# Nanobody replacements against an Actinomycetes acyl-CoA synthetase

The target is an acyl-CoA synthetase from Actinomycetes, possibly a single domain of it.

Target sequence: MASREVEDAVYTHPDVAEVAVIGTPDDKWIEAITAVVVLREDAAGVTPDGLIAHVKERIAPFKVPKQVVFVDELPRNQSGKLLKRELRATL

Starting nanobody: DVQLVESGGGLVQPGGSLRLSCAASESLNRFKAMAWYRQGPGEQRELVAVIFGEDITKYADSVKGRFTISRDNAKNMVYLLMSNLRPEDTAVYYCNRLFKGPWGQGTQVTVSS

In silico complex, binder last:
Amino acid sequence: MASREVEDAVYTHPDVAEVAVIGTPDDKWIEAITAVVVLREDAAGVTPDGLIAHVKERIAPFKVPKQVVFVDELPRNQSGKLLKRELRATL
Amino acid sequence: DVQLVESGGGLVQPGGSLRLSCAASESLNRFKAMAWYRQGPGEQRELVAVIFGEDITKYADSVKGRFTISRDNAKNMVYLLMSNLRPEDTAVYYCNRLFKGPWGQGTQVTVSS
Repeated sequence: MASREVEDAVYTHPDVAEVAVIGTPDDKWIEAITAVVVLREDAAGVTPDGLIAHVKERIAPFKVPKQVVFVDELPRNQSGKLLKRELRATL
Repeated sequence: DVQLVESGGGLVQPGGSLRLSCAASESLNRFKAMAWYRQGPGEQRELVAVIFGEDITKYADSVKGRFTISRDNAKNMVYLLMSNLRPEDTAVYYCNRLFKGPWGQGTQVTVSS
């Protein structure tokens, strides 16, 4: 499963606390990979491009996220389940 | 706890412009994504605009090309520049971190002839 593999690669970065990987539709049939990342509170100097470079060293090029965005928390329901539809609607 | 106070709303004619302001009680450098939401009469609150970091922005389709979100970390301010306003933009506007509550009082924008 591509999203799990990408998430695992992102999780290898020591400053990543949480990640959700979503695909966004492309006009022509190519799904762009976006990683939505929550950093640890003590993280410093982490950039979207730096995290992309980190992931690039660890997975196949076509699986590397085209975009990384940082958020303060991920949207979850009361049982803790990630609300991926809400992430897609925001991005 | 972070406090966010919205201001700059008012009554404006269709086609007019307003700039909403959101003052944060703490340094905005700590916040990764800031957003404006709005809630019209009898409607659910909806996301209007979000800024990730300092430069990546996304907008609801209904406001694309007319609204601009920005942030000034030195002043601890988030802004929403609204232009070419329509009656449908009438709502209470709220500022917050993306996906986060609680909500402040908001600022009322009324677009009417």

Every structure and every verdict on binding here is computed, not measured. Numbering is sequential along each chain as shown.

## Round 1: A33L, V50L, F52W

A33 in CDR1 touches target V71, and its backbone hydrogen-bonds to target D72. In CDR2, V50 only grazes T90 on a target helix, while F52 lies against V69, V71 and L91. The replacements enlarge all three side chains.

When A33L, V50L and F52W are introduced into the starting design, predicted binding is much weakened, so the start remains the incumbent. The model finds no pose it can trust, which leaves no new contacts to compare. A likely reason is bulk: three larger side chains may not fit where the smaller ones sit.

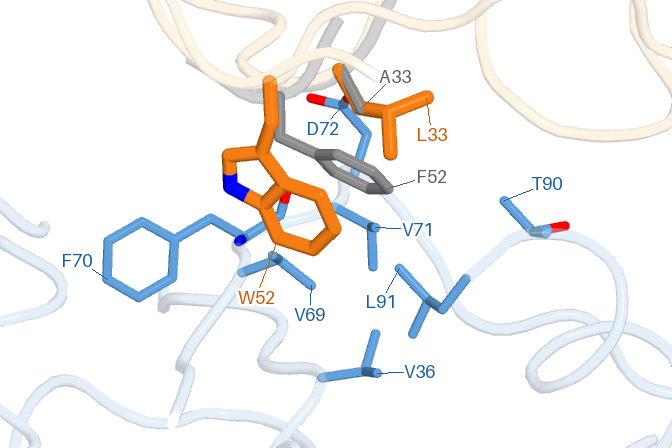
The replacements F52W and A33L (orange) over the old side chains (gray), with the variant laid onto the earlier pose, near target V69, V71, D72 and L91 (blue). The close-ups each come from a single predicted structure, whose polar contacts are dashed; the discussion ignores those that don't recur across predictions.

## Round 2: R30K, F99V, K100R

R30 in CDR1 lightly meets target D72. In CDR3, F99 covers P75, E86, L87 and T90, and K100 forms a salt bridge with E73. Two replacements keep a positive charge; F99V swaps an aromatic ring for a small aliphatic group.

Variant R30K, F99V, K100R, modelled against the target: a large loss in affinity. The incumbent stays. Again no reliable pose emerges. Since charge is kept at 30 and 100, the lost ring at 99 is the more natural suspect, though the round doesn't isolate it.

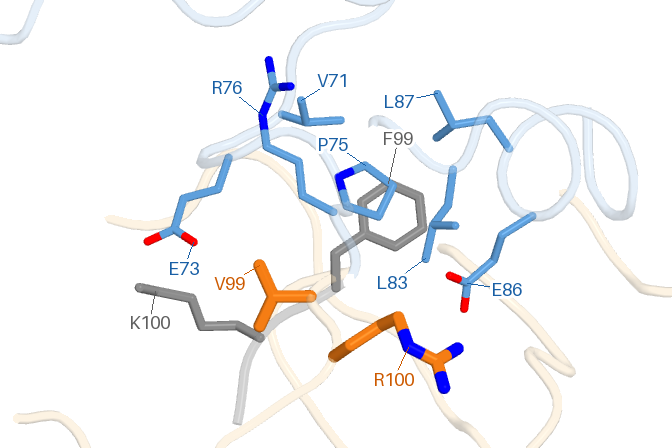
The replacements F99V and K100R near target E73, P75, E86 and L87.

## Round 3: R30T, K58R, F99M

R30 and F99 start with the contacts just described. K58 in CDR2 sits loosely near target Q67, T90 and L91. Here 30 loses its charge, 58 keeps its charge on a different head group, and 99 becomes flexible and non-aromatic.

Should the binder carry R30T, K58R and F99M, its affinity for the target is expected to fall sharply; the incumbent is unchanged. R58 does gain a hydrogen bond to Q67 and contact with L91, and T30 still lies near D72. M99, however, keeps only P75 and L87, losing E86 and T90. The thinner contact at 99 may outweigh the gain at 58.

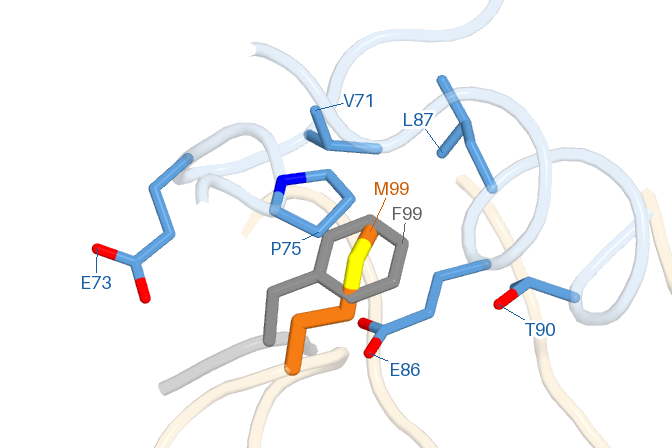
The replacement F99M near target P75, E86, L87 and T90.

## Round 4: A33I, R97Y, K100H

A33 again offers its small side chain to V71 and its backbone to D72. R97 in CDR3 is close to D72 without firm contact, and K100 holds its salt bridge with E73. The replacements put a branched side chain at 33, an aromatic one at 97 and a weaker base at 100.

Once A33I, R97Y and K100H are in the sequence, affinity is predicted to be far lower, and the incumbent holds. No dependable pose is found. Less positive charge facing the acidic D72 and E73 is one plausible cause; added bulk at 33 is another.

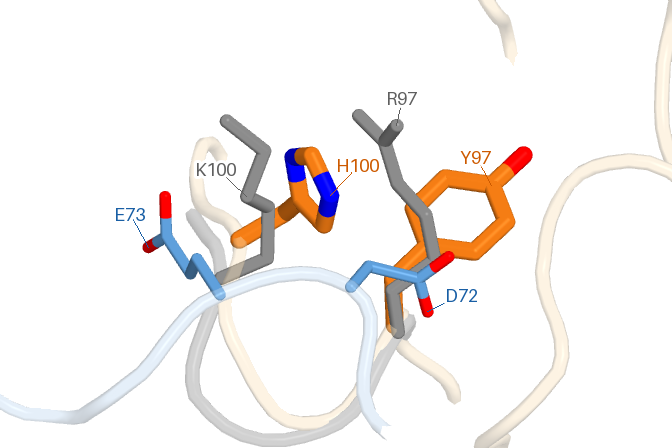
The replacements K100H and R97Y, with the variant laid onto the earlier pose, near target D72 and E73.

## Round 5: K32M, K58R, K100T

K32 in CDR1 lies against F70, V71 and D72, with a backbone hydrogen bond to D72. K58 remains loosely placed, and K100 pairs with E73. Two lysines give way to uncharged side chains, and the third becomes arginine.

Judged against the incumbent, the K32M, K58R, K100T variant's hold on the target is predicted to be firmer. It becomes the new incumbent.

The modelled pose shifts. M32 touches V71 and D72, R58 hydrogen-bonds to the backbone of L91, and T100 is only near D72 and E73. F31 now reaches T47, P48 and F70, while A33 loses V71 and its bond to D72, and F52 loses V71. With contacts both won and lost, they don't settle which replacement helps.

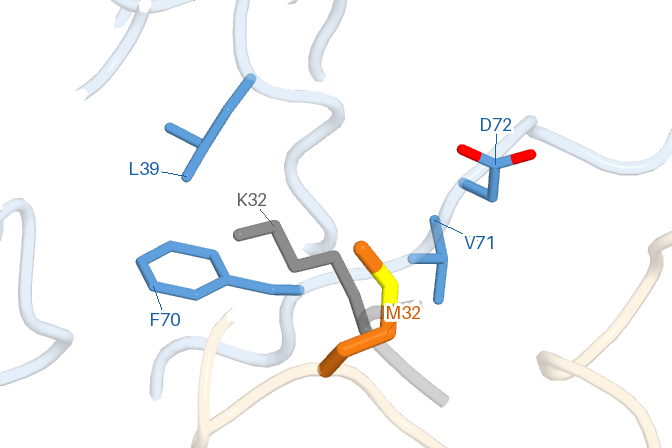
The replacement K32M near target L39, F70, V71 and D72.

## Round 6: N29D, R30S, F31R

All three positions are in CDR1. N29 skims L39, V46 and F70; R30 has no steady contact in the shifted pose; F31 covers T47, P48 and F70. The replacements bring an acid to 29, a small polar residue to 30 and a long, charged one to 31.

When N29D, R30S and F31R are introduced into the incumbent, binding to the target is predicted to improve, and the variant takes over as incumbent. R31 hydrogen-bonds to the backbone of A43 and V46 in a target loop and still lies on F70. D29 and S30 make no steady contact. M32 also adds L39 and F70, and R58 adds contact with L91. The new polar contacts of R31 are the likeliest source of the gain.

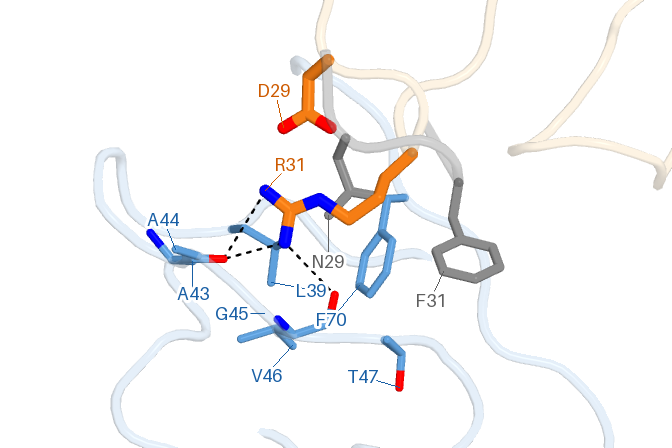
The replacements F31R and N29D near target A43, V46 and F70.

## Round 7: A33T, I56V, R97N

In the new pose, A33 shares a backbone-to-backbone hydrogen bond with target F70. I56 in CDR2 rests on Q67, and R97 lies on D72. The replacements add a polar, branched group at 33, trim 56 slightly and remove the charge at 97.

Variant A33T, I56V, R97N, modelled against the target: a large loss in affinity. The round 6 design stays as incumbent. The model offers no trustworthy pose. Losing the positive charge beside D72 is a reasonable explanation, but the three effects can't be separated.

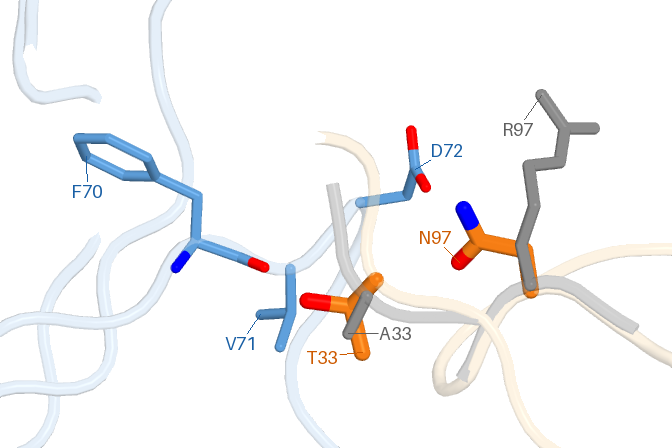
The replacements A33T and R97N, with the variant laid onto the earlier pose, near target F70, V71 and D72.

## Round 8: R31I, I56L

R31 holds the backbone of A43 and V46 and lies on F70; I56 rests on Q67. One replacement exchanges a charged side chain for a greasy one, and the other only reshapes an aliphatic group.

Should the binder carry R31I and I56L, its affinity for the target is expected to fall steeply, so the incumbent stays. I31 comes no closer than the edge of D72, and L56 only brushes V69. The backbones of M32 and A33 now bond to D72, and F52 regains V71, but M32 loses L39, A33 its bond to F70, and R58 its bond to L91. Isoleucine's side chain cannot make the hydrogen bonds that R31 made, which probably contributes.

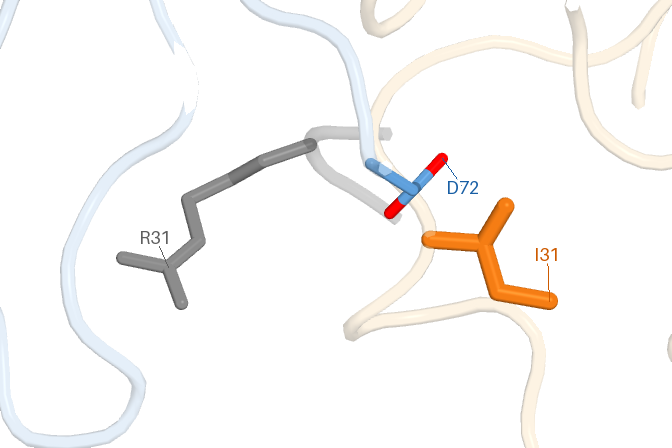
The replacement R31I, with the old binder laid onto the new pose, near target D72.

## Round 9: F99W, G101T

F99 now covers V71, P75, E86, L87 and T90. G101, also in CDR3, has no steady target contact. The replacements enlarge the aromatic side chain at 99 and add a small polar one at 101.

Once F99W and G101T are in the sequence, affinity is predicted to be higher, and this variant becomes the incumbent. W99 keeps every contact of F99, adds L74 and hydrogen-bonds to E86. T101 still touches nothing steadily, and T100 loses a hydrogen bond to E73. Tryptophan's larger ring system, which can also hydrogen-bond, plausibly accounts for the gain.

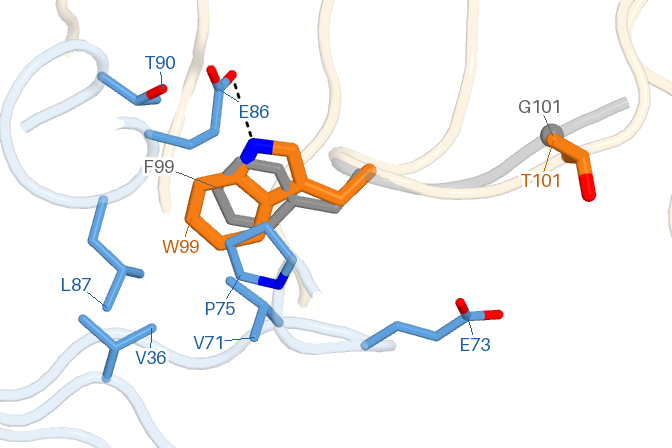
The replacements F99W and G101T near target V71, P75, E86, L87 and T90.

## Round 10: M32F, R97H, W99K

M32 lies on L39, F70, V71 and D72. R97 contacts D72 and forms a salt bridge with it, and W99 has the broad contact just described. The replacements place a rigid ring at 32, a weaker base at 97 and a flexible charged chain at 99.

Judged against the incumbent, the M32F, R97H, W99K variant's hold on the target is predicted to be much looser. The incumbent stays, and no usable pose results. Lysine has no ring to cover P75 and L87, a likely part of the loss.

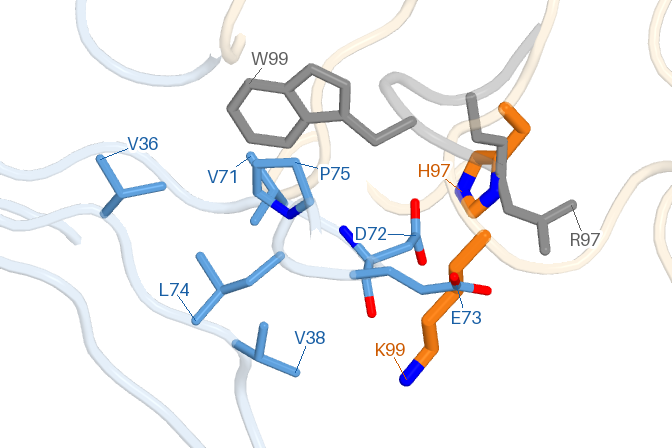
The replacements W99K and R97H, with the variant laid onto the earlier pose, near target V71, D72, L74 and P75.

## Round 11: V50F, R97L

V50 just reaches T90, and R97 keeps its salt bridge with D72. One replacement puts a large ring in place of a small side chain; the other makes 97 hydrophobic.

When V50F and R97L are introduced into the incumbent, predicted binding is greatly weakened, and the incumbent is kept. The pose is again unreliable. Leucine cannot pair with the acid at D72, and phenylalanine may be too big for position 50; either could matter.

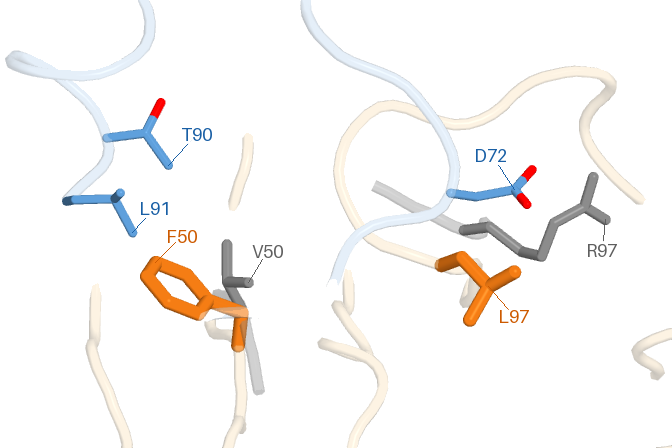
The replacements V50F and R97L near target D72, T90 and L91.

## Round 12: M32R, F52L, I56E

M32 spans L39, F70, V71 and D72; F52 touches V69 and L91; I56 rests on Q67. The replacements introduce a positive charge, remove a ring and introduce a negative charge.

Variant M32R, F52L, I56E, modelled against the target: a large loss in affinity, with the incumbent unchanged. R32 gains a salt bridge with D72 but gives up L39, F70 and V71. L52 keeps only L91, and E56 hydrogen-bonds to Q67. R31 also loses its bond to A43, and W99 its contact with L74. The new polar contacts apparently don't repay the lost hydrophobic ones.

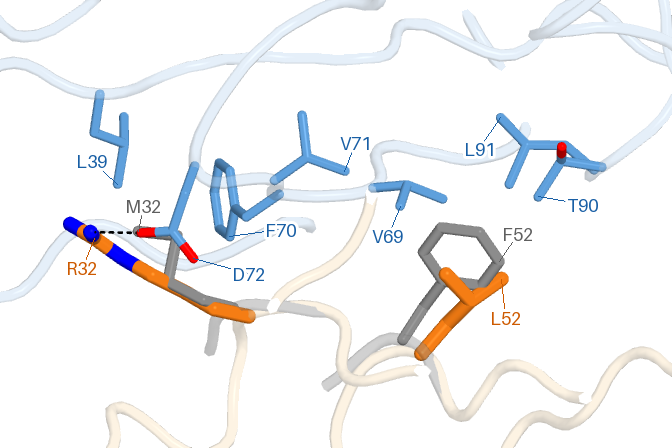
The replacements M32R and F52L near target L39, V69, F70, V71, D72 and L91.

## Round 13: R31F, M32K, T100R

R31 and M32 have their usual contacts, and T100 lies on E73. The replacements restore the starting residues at 31 and 32 and add a long positive side chain at 100.

Should the binder carry R31F, M32K and T100R, its affinity for the target is expected to drop heavily. The incumbent remains. R100 forms a salt bridge with E73, and K32 keeps F70, V71 and D72 but loses L39. F31 merely nears D72, R97 loses its salt bridge there, and I56 leaves Q67. Losing R31's hydrogen bonds probably costs more than the new charge pair returns.

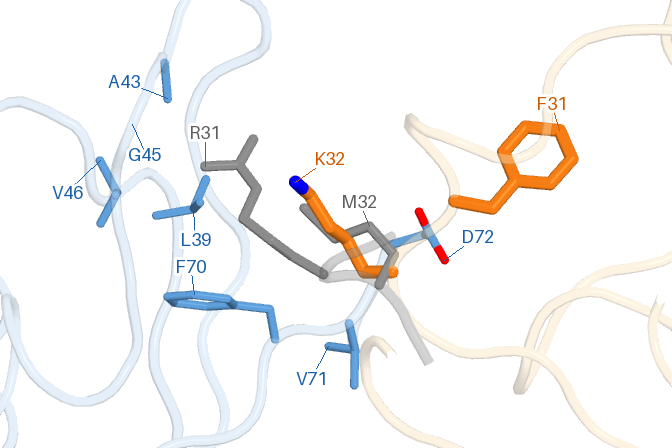
The replacements M32K and R31F near target L39, A43, V46, F70, V71 and D72.

## Round 14: R31Y, W99S, T100L

R31 bonds to the A43 and V46 backbone, W99 covers the patch from V71 to T90, and T100 lies on E73. Tyrosine, serine and leucine replace them in turn.

Once R31Y, W99S and T100L are in the sequence, affinity is predicted to be far lower, and the incumbent stands. No pose can be relied on. Serine is far too small to replace tryptophan's contact, a probable contributor.

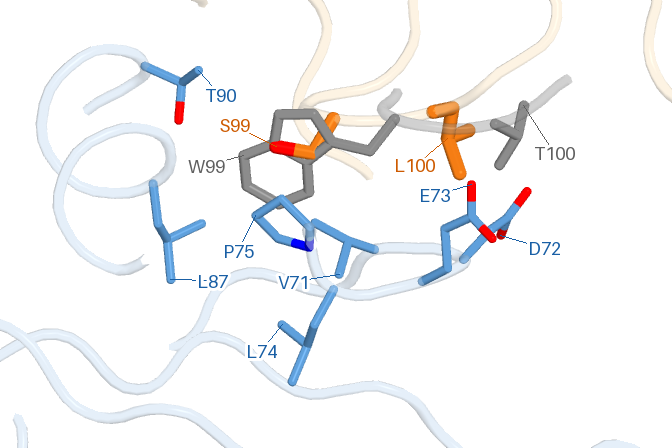
The replacements W99S and T100L near target V71, E73, L74, P75, L87 and T90.

## Round 15: R31E, R97G, L98K

R31 and R97 contribute the hydrogen bonds and salt bridge already described, while L98 in CDR3 sits on T90. The replacements reverse the charge at 31, remove the side chain at 97 and charge 98.

Judged against the incumbent, the R31E, R97G, L98K variant's hold on the target is predicted to be far looser. The incumbent stays, without a credible pose for the variant. Glycine cannot form R97's salt bridge with D72, which likely hurts.

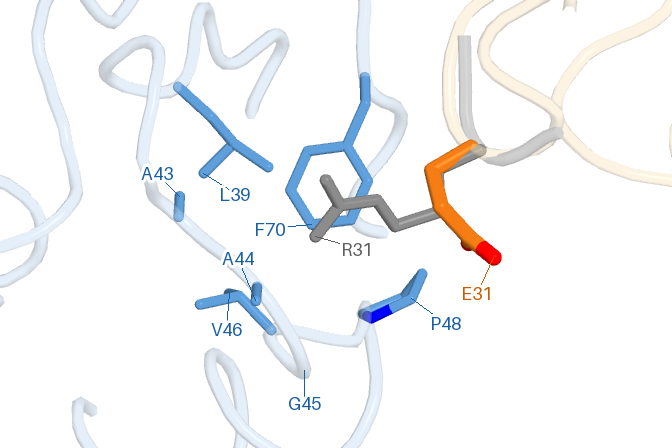
The replacement R31E, with the variant laid onto the earlier pose, near target A43, V46 and F70.

## Round 16: M32K, W99F, T100K

M32 lies on its hydrophobic patch, W99 on its broad one, and T100 on E73. The replacements return all three positions to their starting residues.

When M32K, W99F and T100K are introduced into the incumbent, predicted binding is weakened, plainly but not drastically. The incumbent is kept. K32 forms a salt bridge with D72 but loses its hydrophobic contacts. F99 keeps P75, E86, L87 and T90 and meets E73, but loses V71, L74 and the hydrogen bond to E86. K100 touches D72 and E73. The smaller, less polar ring at 99 is one likely reason.

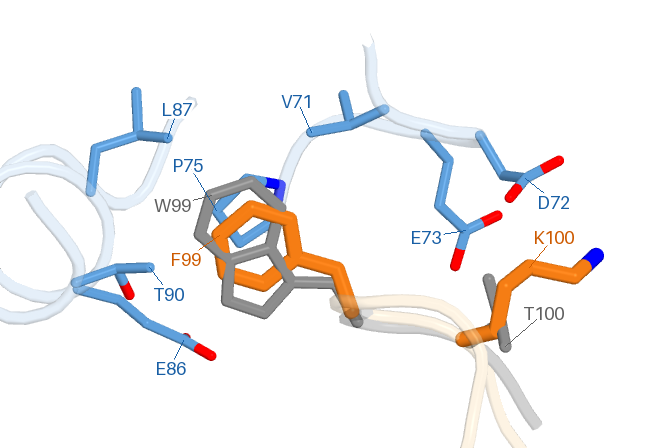
The replacements W99F and T100K near target D72, E73, P75, E86, L87 and T90.

## The final design

The best design is the round 9 variant, which combines the replacements of rounds 5, 6 and 9. It is predicted to bind far better than the start, with a confidently modelled interface.

Final nanobody: DVQLVESGGGLVQPGGSLRLSCAASESLDSRMAMAWYRQGPGEQRELVAVIFGEDITRYADSVKGRFTISRDNAKNMVYLLMSNLRPEDTAVYYCNRLWTTPWGQGTQVTVSS

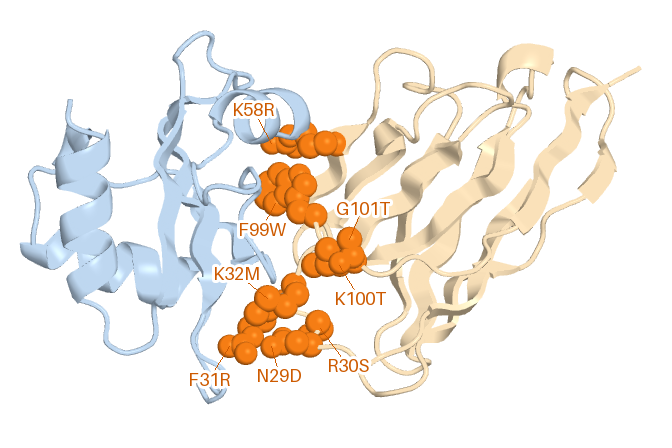
The whole final complex, with the target in pale blue, the binder in pale orange and the side chains that differ from the start as orange spheres.

## What this target wants from a binder

Every round changes at least two positions, so these lessons are what the predictions favor, not isolated effects.

Position 99 calls for a large aromatic side chain over P75, E86, L87 and T90. Tryptophan is favored over phenylalanine, and valine, methionine, lysine and serine all appear in heavily losing rounds. Position 31 favors arginine, which reaches the A43 and V46 backbone; isoleucine, phenylalanine, tyrosine and glutamate all accompany large losses from that arginine. Position 97 also favors arginine, opposite D72: no substitute tried there keeps pace.

At 32, methionine suits the patch of L39, F70 and V71. Lysine or arginine can pair with D72, but the rounds that bring them in lose ground. Arginine at 58 looks useful beside L91, though it appears in both a losing and a winning round.

Small residues are the safer choice at 33 and 50, where every larger replacement sits in a losing round. Phenylalanine at 52, isoleucine at 56 and leucine at 98 are also best kept on present evidence. At 100, a salt bridge with E73 seems dispensable: threonine is in the best design, and the rounds that restore a positive charge there do worse.

The main things to avoid are losing the ring at 99, losing the positive charge at 31 or 97, and trading hydrophobic contact at 32 for another charge.